Engineer: The starting design is an antibody Fv against a carrier domain-containing protein from Clostridia.

Target sequence: MGYQDDYVMRTISDLVRAIARLVLGKSDIDYDLPEDEDKYTDLDRVYKRLKDLVDEGNINDAENLLTDELDTDSLDCLEMALTFYMYLNQLKDEELYTANYSREEIVDGINSVCAEYGISGFEHFVDTTMV

Starting design: VH: EVQLVQSGAEVKKPGSSVKVSCKASGYTSKYYIFSWVRQAPGQGLEWMGEILGIFGIAYYAQKFQGRVTITADESTSTAYMELSSLRSEDTAVYYCARDDDVDFAFGYWGQGTLVTVSS VL: NFMLTQPHSVSESPGKTVTISCTRSSGSSDSYEFQWYQQRPGSAPTTVIYRTSDRPSGVPDRFSGSIDSSSNSASLTISGLKTEDEADYYCQSSATGPIQLVFGGGTKLTVL

This is the structural model for those sequences.
């Protein structure tokens, strides 16, 4: 992983942290699946399906499912969506490329989710931090 | 390792303004939050507002709406809080605080700045 | 618009355990983080708990934070009390849309 890639990955993480602070009142996101599948909520089932699609190499299908399942009345759903993009951000550039995706699309996806929730002020975050 | 050093104590007349500075030294992240918290004599802590670092986006407690302005100068790693239309009840110690690079809120606190408002 | 309620004071003997509560008037305690700050007389506050239960480096593990969902509250627990723990303790939590940070009224801990 190159120096430029590390910078972009950290910039995405800082963007998510800023949104979590501003909108969720948290220092960072902390959503994860319960250990026991018997405890899964509908939100957990969506996230499990998203992770499975990503693990199968179907990132664009996963992002489409996320978009279809967004509930703009639910802050828990927003936190899940941010968790999904952080899961993508942990992937190597080669893994993203193989899935016909890119790290720039992670930023675009986060901004699109923010727009659905009426959140503004972050649209130029990556542009102002790129060197 | 981050240190926050605030400007010195001030004595002000009612109706005037005060601007308190807070300079961060040591290594800091570009994506930080500076918060301002005050404490009147014998009273508890009261949040005034914060600024999201490189964004330049500030948020204020409703109580101070219209009277407080928080800004930051990235080139000097300094945040500012200006409180206008001062009243005697604004007499307090004003603290700056910021998160650190490892994701916890108010990890660092300045030494405090006493602002006394009297006629 | 929400409030954080703490007991005004608590006291306990050295070596014992004390728990300081922080009750949130609205919004679920499970949905919001709590921070805890210690303030000795004449000093700036210092953070002893963040993210509800995490300790900054240098804070002893006898300090712990927890949530009680049934009472919509957070708690700071200090075990093995030492005289140096005598201080004011503040909880802090937040609301969103827009962001608002709120401190509790503070709790004076006396170690006798």

How does it sit on the target?

Analyst: It has no reliably placed pose, so its contacts are unknown. All structures and binding outcomes here come from prediction, and none is measured. H: and L: mark the binder's heavy and light chains, and target residues have no prefix. Numbering runs sequentially along each chain, not by an antibody scheme.

Engineer: What does L:isoleucine 99 to methionine do, in CDR-L3?

Analyst: It is predicted to diminish binding relative to the start. A branched hydrophobic side chain becomes longer and more flexible, but neither version settles into a pose that explains the loss.

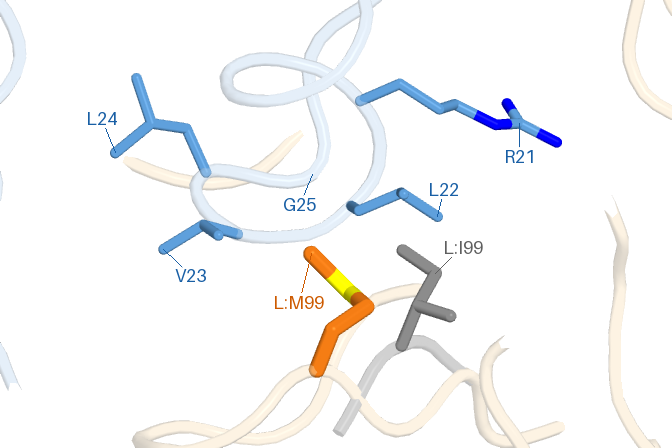
L:isoleucine 99 to methionine is shown near target Arg21 through Gly25, with the old side chain gray, the new one orange and target residues blue. Each close-up shows one of several predicted models, with close polar atoms joined by dashes; only those that persist from model to model count as bonds in the text.

Engineer: And L:glutamate 33 to leucine, in CDR-L1?

Analyst: Predicted binding is weaker. Leucine removes a negative charge and the side chain's ability to hydrogen bond, though the placement is too uncertain to name a lost partner.

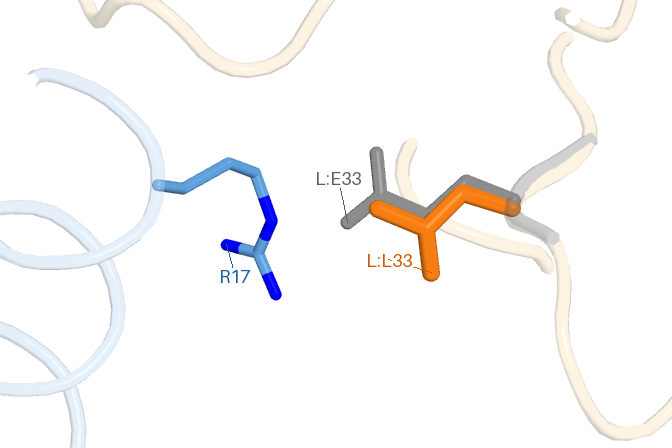
L:glutamate 33 to leucine appears near target Arg17, with the old binder laid onto the new pose.

Engineer: What about H:phenylalanine 55 to tyrosine, in CDR-H2?

Analyst: Predicted binding is essentially unchanged. The substitution keeps the ring and adds a hydroxyl, and the pose stays unresolved. The start remains the running best.

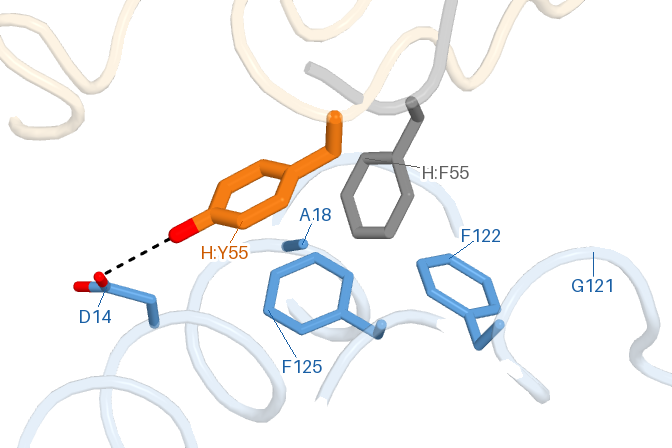
H:phenylalanine 55 to tyrosine is drawn with target Asp14, Ala18, Phe122 and Phe125.

Engineer: And H:phenylalanine 55 to tryptophan?

Analyst: That is expected to reduce affinity. The larger double ring may be harder to accommodate, but there are no dependable contacts to check that against.

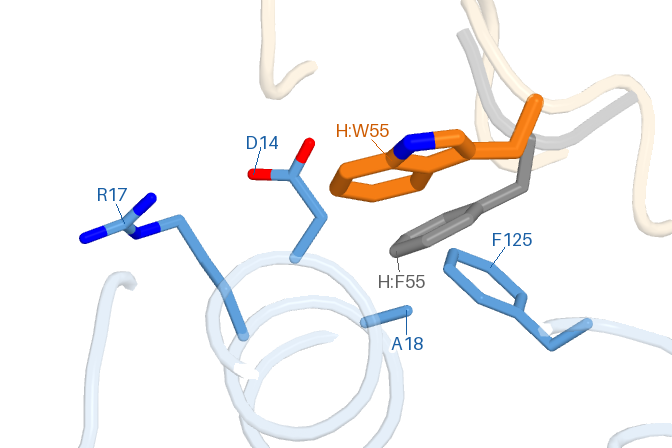
H:phenylalanine 55 to tryptophan is overlaid on the new pose near target Asp14, Arg17, Ala18 and Phe125.

Engineer: How does L:serine 94 to tyrosine fare?

Analyst: This mutant has weaker predicted binding. It puts a bulky ring in place of a small polar group in CDR-L3, and where that ring lies against the target is unclear.

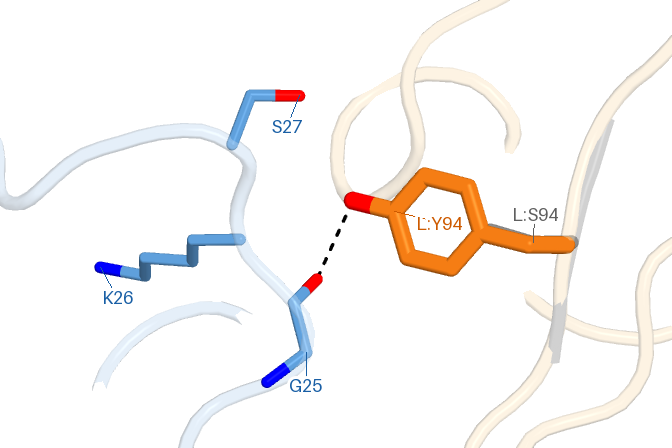
L:serine 94 to tyrosine is overlaid on the new pose beside target Gly25, Lys26 and Ser27.

Engineer: What happens with L:glutamate 33 to serine?

Analyst: Serine is predicted to diminish binding. It is polar but short and neutral, so glutamate's reach or charge may matter, although this mutant has no settled pose to show it.

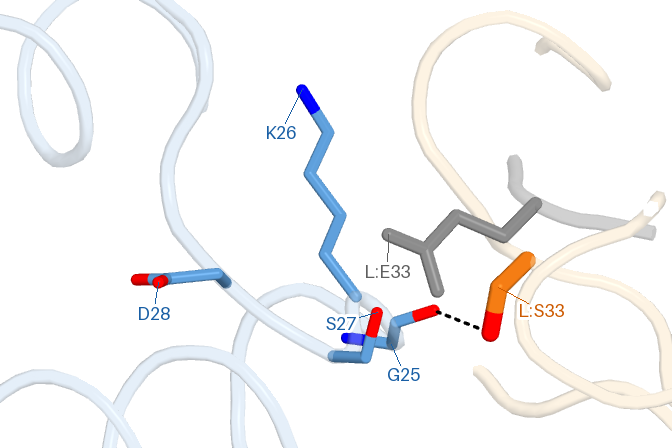
L:glutamate 33 to serine is shown with target Gly25, Lys26, Ser27 and Asp28.

Engineer: And H:aspartate 103 to arginine, in CDR-H3?

Analyst: Predicted binding is weaker. The substitution reverses the charge and lengthens the side chain, and with the interface undefined those effects cannot be separated.

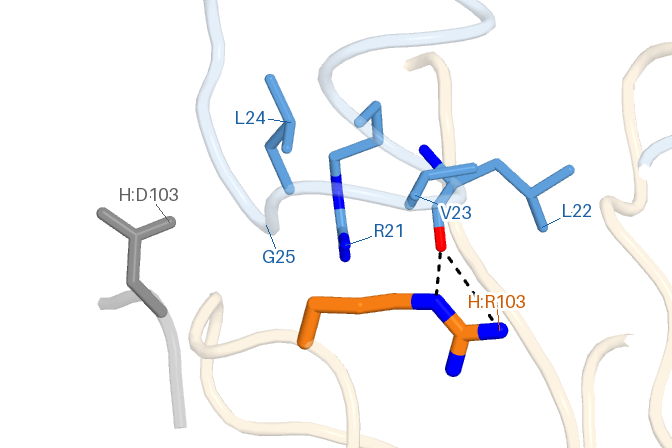
H:aspartate 103 to arginine is overlaid on the new pose near target Arg21 through Gly25.

Engineer: What about L:glutamate 33 to lysine?

Analyst: It is expected to reduce affinity, again without a trustworthy pose. Hydrophobic, small polar and positive replacements all trail glutamate, which suggests that this position prefers an acidic side chain.

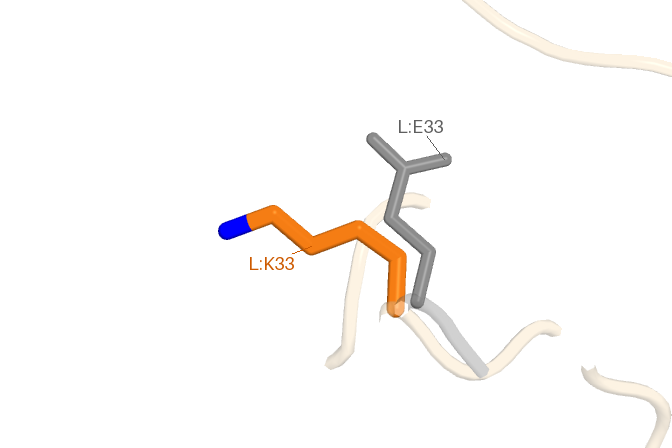
L:glutamate 33 to lysine is overlaid on the new pose, with no target residue near enough to draw.

Engineer: What does H:glutamate 50 to tyrosine do, in CDR-H2?

Analyst: The substitution is predicted to diminish binding. Trading a carboxylate for a neutral ring could cost a charge pairing, but the pose is too uncertain to confirm that.

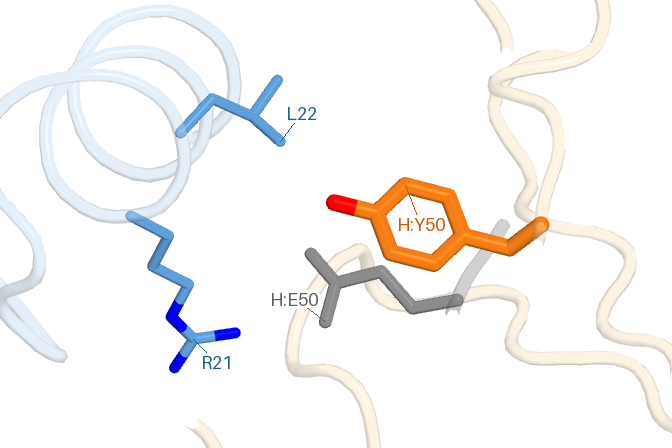
H:glutamate 50 to tyrosine is drawn beside target Arg21 and Leu22.

Engineer: And L:arginine 51 to tyrosine, in CDR-L2?

Analyst: Here too, predicted binding is weaker. A flexible, positive side chain becomes a stiffer aromatic one, with no reliable contacts to explain the result. The start is still the running best.

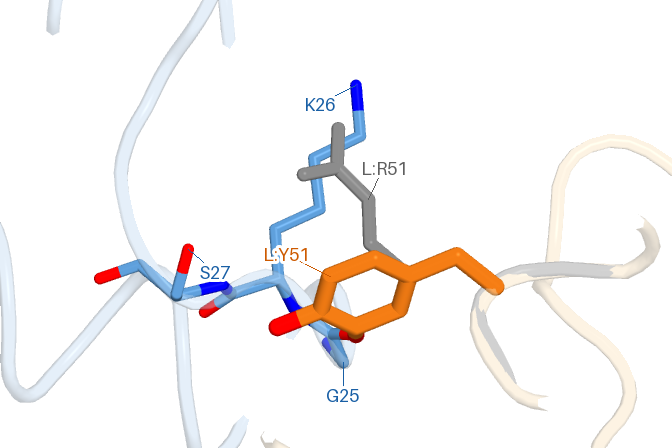
L:arginine 51 to tyrosine is overlaid on the new pose near target Gly25, Lys26 and Ser27.

Engineer: How about H:tyrosine 31 to tryptophan, in CDR-H1?

Analyst: It is predicted to boost binding. Where the tyrosine version has no clear placement, this mutant takes a defined pose, with H:Trp31 resting against the target's helical residues Ala18 and Phe125. The broader indole ring probably covers that nonpolar patch better and helps anchor the antibody. This mutant becomes the running best.

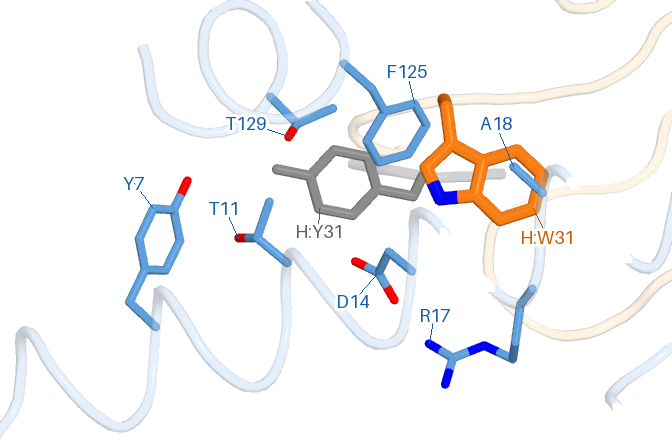
H:tyrosine 31 to tryptophan is shown among target Asp14, Arg17, Ala18, Phe125 and Thr129.

Engineer: With H:Trp31 in place, what does H:phenylalanine 104 to leucine do?

Analyst: Expected affinity stays about the same. In CDR-H3, the phenylalanine lies against target Arg17, Arg21 and Ser27, whereas leucine keeps no consistent contact. The contacts do not explain why that loss costs so little. The running best retains H:Phe104.

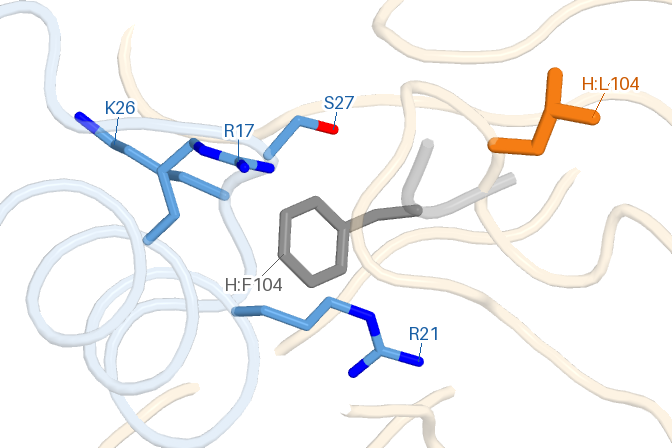
H:phenylalanine 104 to leucine appears with target Arg17, Arg21, Lys26 and Ser27.

Engineer: And H:phenylalanine 55 to tryptophan on this background?

Analyst: Predicted binding is weaker than for the running best. Phenylalanine touches target Phe125 and Thr128, and tryptophan keeps both while reaching His124 and Thr129. Elsewhere L:Thr96 picks up Val23, but H:Lys30 loses its packing against Thr129, and H:Ile33 comes away from Leu22. The bigger ring may gain its contacts by displacing useful ones. It is not carried forward.

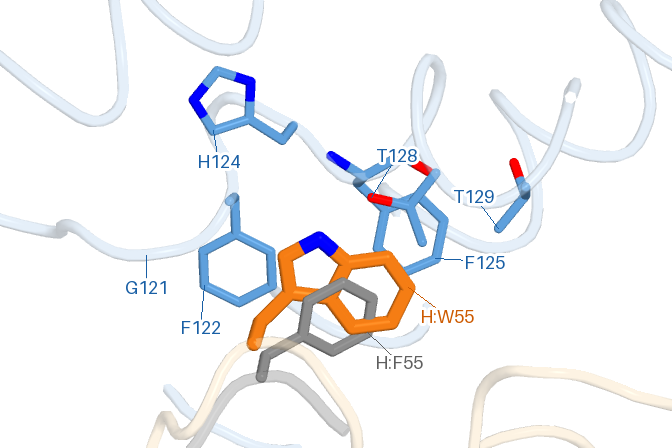
H:phenylalanine 55 to tryptophan is drawn with target Phe122, His124, Phe125, Thr128 and Thr129.

Engineer: What about H:phenylalanine 55 to leucine?

Analyst: That is expected to enhance affinity greatly. Leucine keeps the contact with target Phe125 and exchanges Thr128 for Phe122. H:Leu52 also meets Phe125, and H:Trp31 gains a hydrogen bond to Asp14. A compact aliphatic side chain plausibly nests against the target's rings and lets its neighbours settle. That fits tyrosine making no difference on the starting design and tryptophan faring worse on both backgrounds. The running best now carries H:Trp31 and H:Leu55.

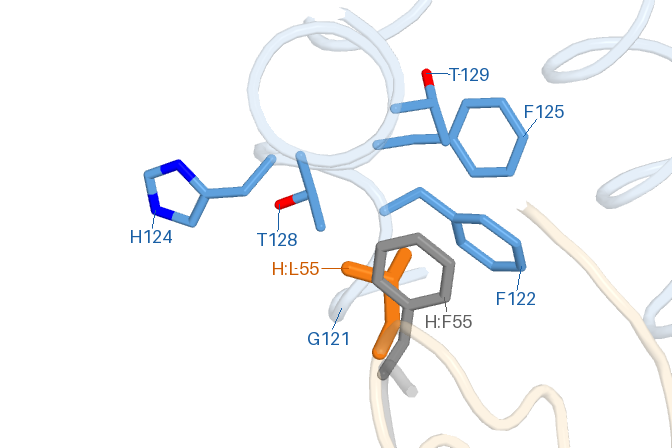
H:phenylalanine 55 to leucine is drawn with target Phe122, His124, Phe125, Thr128 and Thr129.

Engineer: What happens with H:valine 102 to leucine, in CDR-H3?

Analyst: Predicted binding is stronger. Valine makes no lasting contact, while leucine, a carbon longer, reaches target Arg17, Ala18 and Arg21, probably using the arginines' nonpolar stems. Next door, H:Asp101 gains a salt bridge and a backbone hydrogen bond to Arg17, and H:Leu55 now touches Thr128. In exchange, H:Trp31 no longer lies against Arg17 or Ala18, nor H:Glu50 against Leu22. The gains appear to outweigh those losses, and the substitution joins the running best.

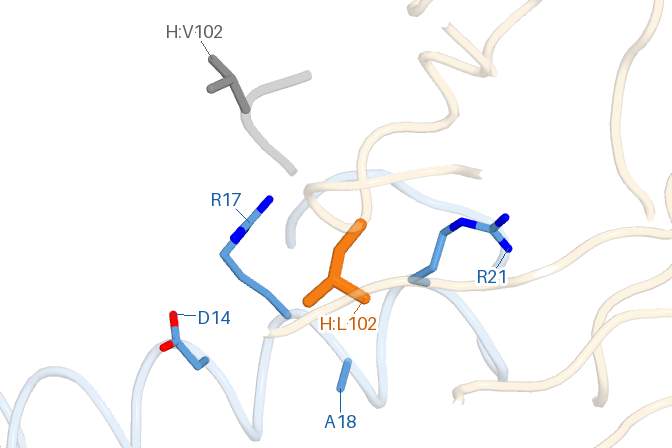
H:valine 102 to leucine is overlaid on the new pose beside target Asp14, Arg17, Ala18 and Arg21.

Engineer: Which design is best overall?

Analyst: The one combining H:Trp31, H:Leu55 and H:Leu102. Its predicted binding is far stronger than the start's, and its interface is confidently modelled.

Its sequence is: VH: EVQLVQSGAEVKKPGSSVKVSCKASGYTSKWYIFSWVRQAPGQGLEWMGEILGILGIAYYAQKFQGRVTITADESTSTAYMELSSLRSEDTAVYYCARDDDLDFAFGYWGQGTLVTVSS VL: NFMLTQPHSVSESPGKTVTISCTRSSGSSDSYEFQWYQQRPGSAPTTVIYRTSDRPSGVPDRFSGSIDSSSNSASLTISGLKTEDEADYYCQSSATGPIQLVFGGGTKLTVL

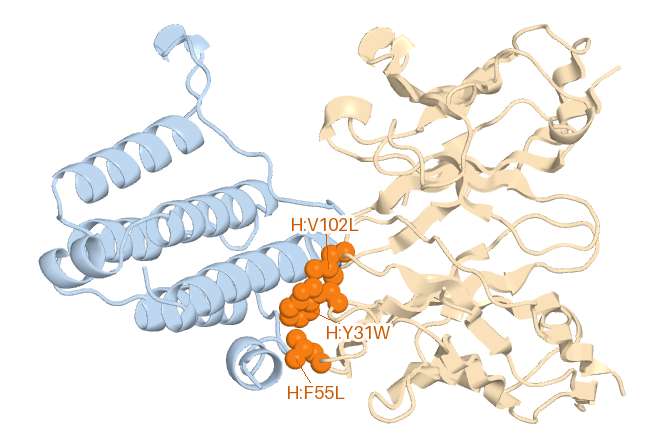
The whole final complex shows the target in pale blue and the binder in pale orange, with side chains that differ from the start as orange spheres.

Engineer: So what does this target want from a binder?

Analyst: The predictions favor well-fitted hydrophobic side chains across its helices and adjoining loops. That means a broad ring at H:Trp31, covering Phe125 and Thr129 and hydrogen bonding to Asp14; a compact aliphatic group at H:Leu55, against Phe122, Phe125 and Thr128; and enough length at H:Leu102 to reach Arg17, Ala18 and Arg21. Target Leu22 is surrounded by H:Ile33, H:Leu52, H:Tyr59 and L:Ile99.

They also favor acidic partners for the target's arginines. In the final model, H:Glu50 and H:Asp99 pair with Arg21 and H:Asp101 with Arg17, though no mutant tests those aspartates. L:Glu33 hydrogen bonds to Ser27, while L:Gly97 and L:Ile99 bond backbone to backbone with Val23 and Leu22, respectively.

The predictions disfavor tryptophan in place of H:Leu55. On the starting design, where the reasons are less certain, they also disfavor the tested replacements of L:Glu33, H:Glu50 and H:Asp103, tyrosine for L:Arg51 or L:Ser94, and methionine for L:Ile99. Overall, they favor keeping the acidic groups and sizing each hydrophobic side chain to its patch.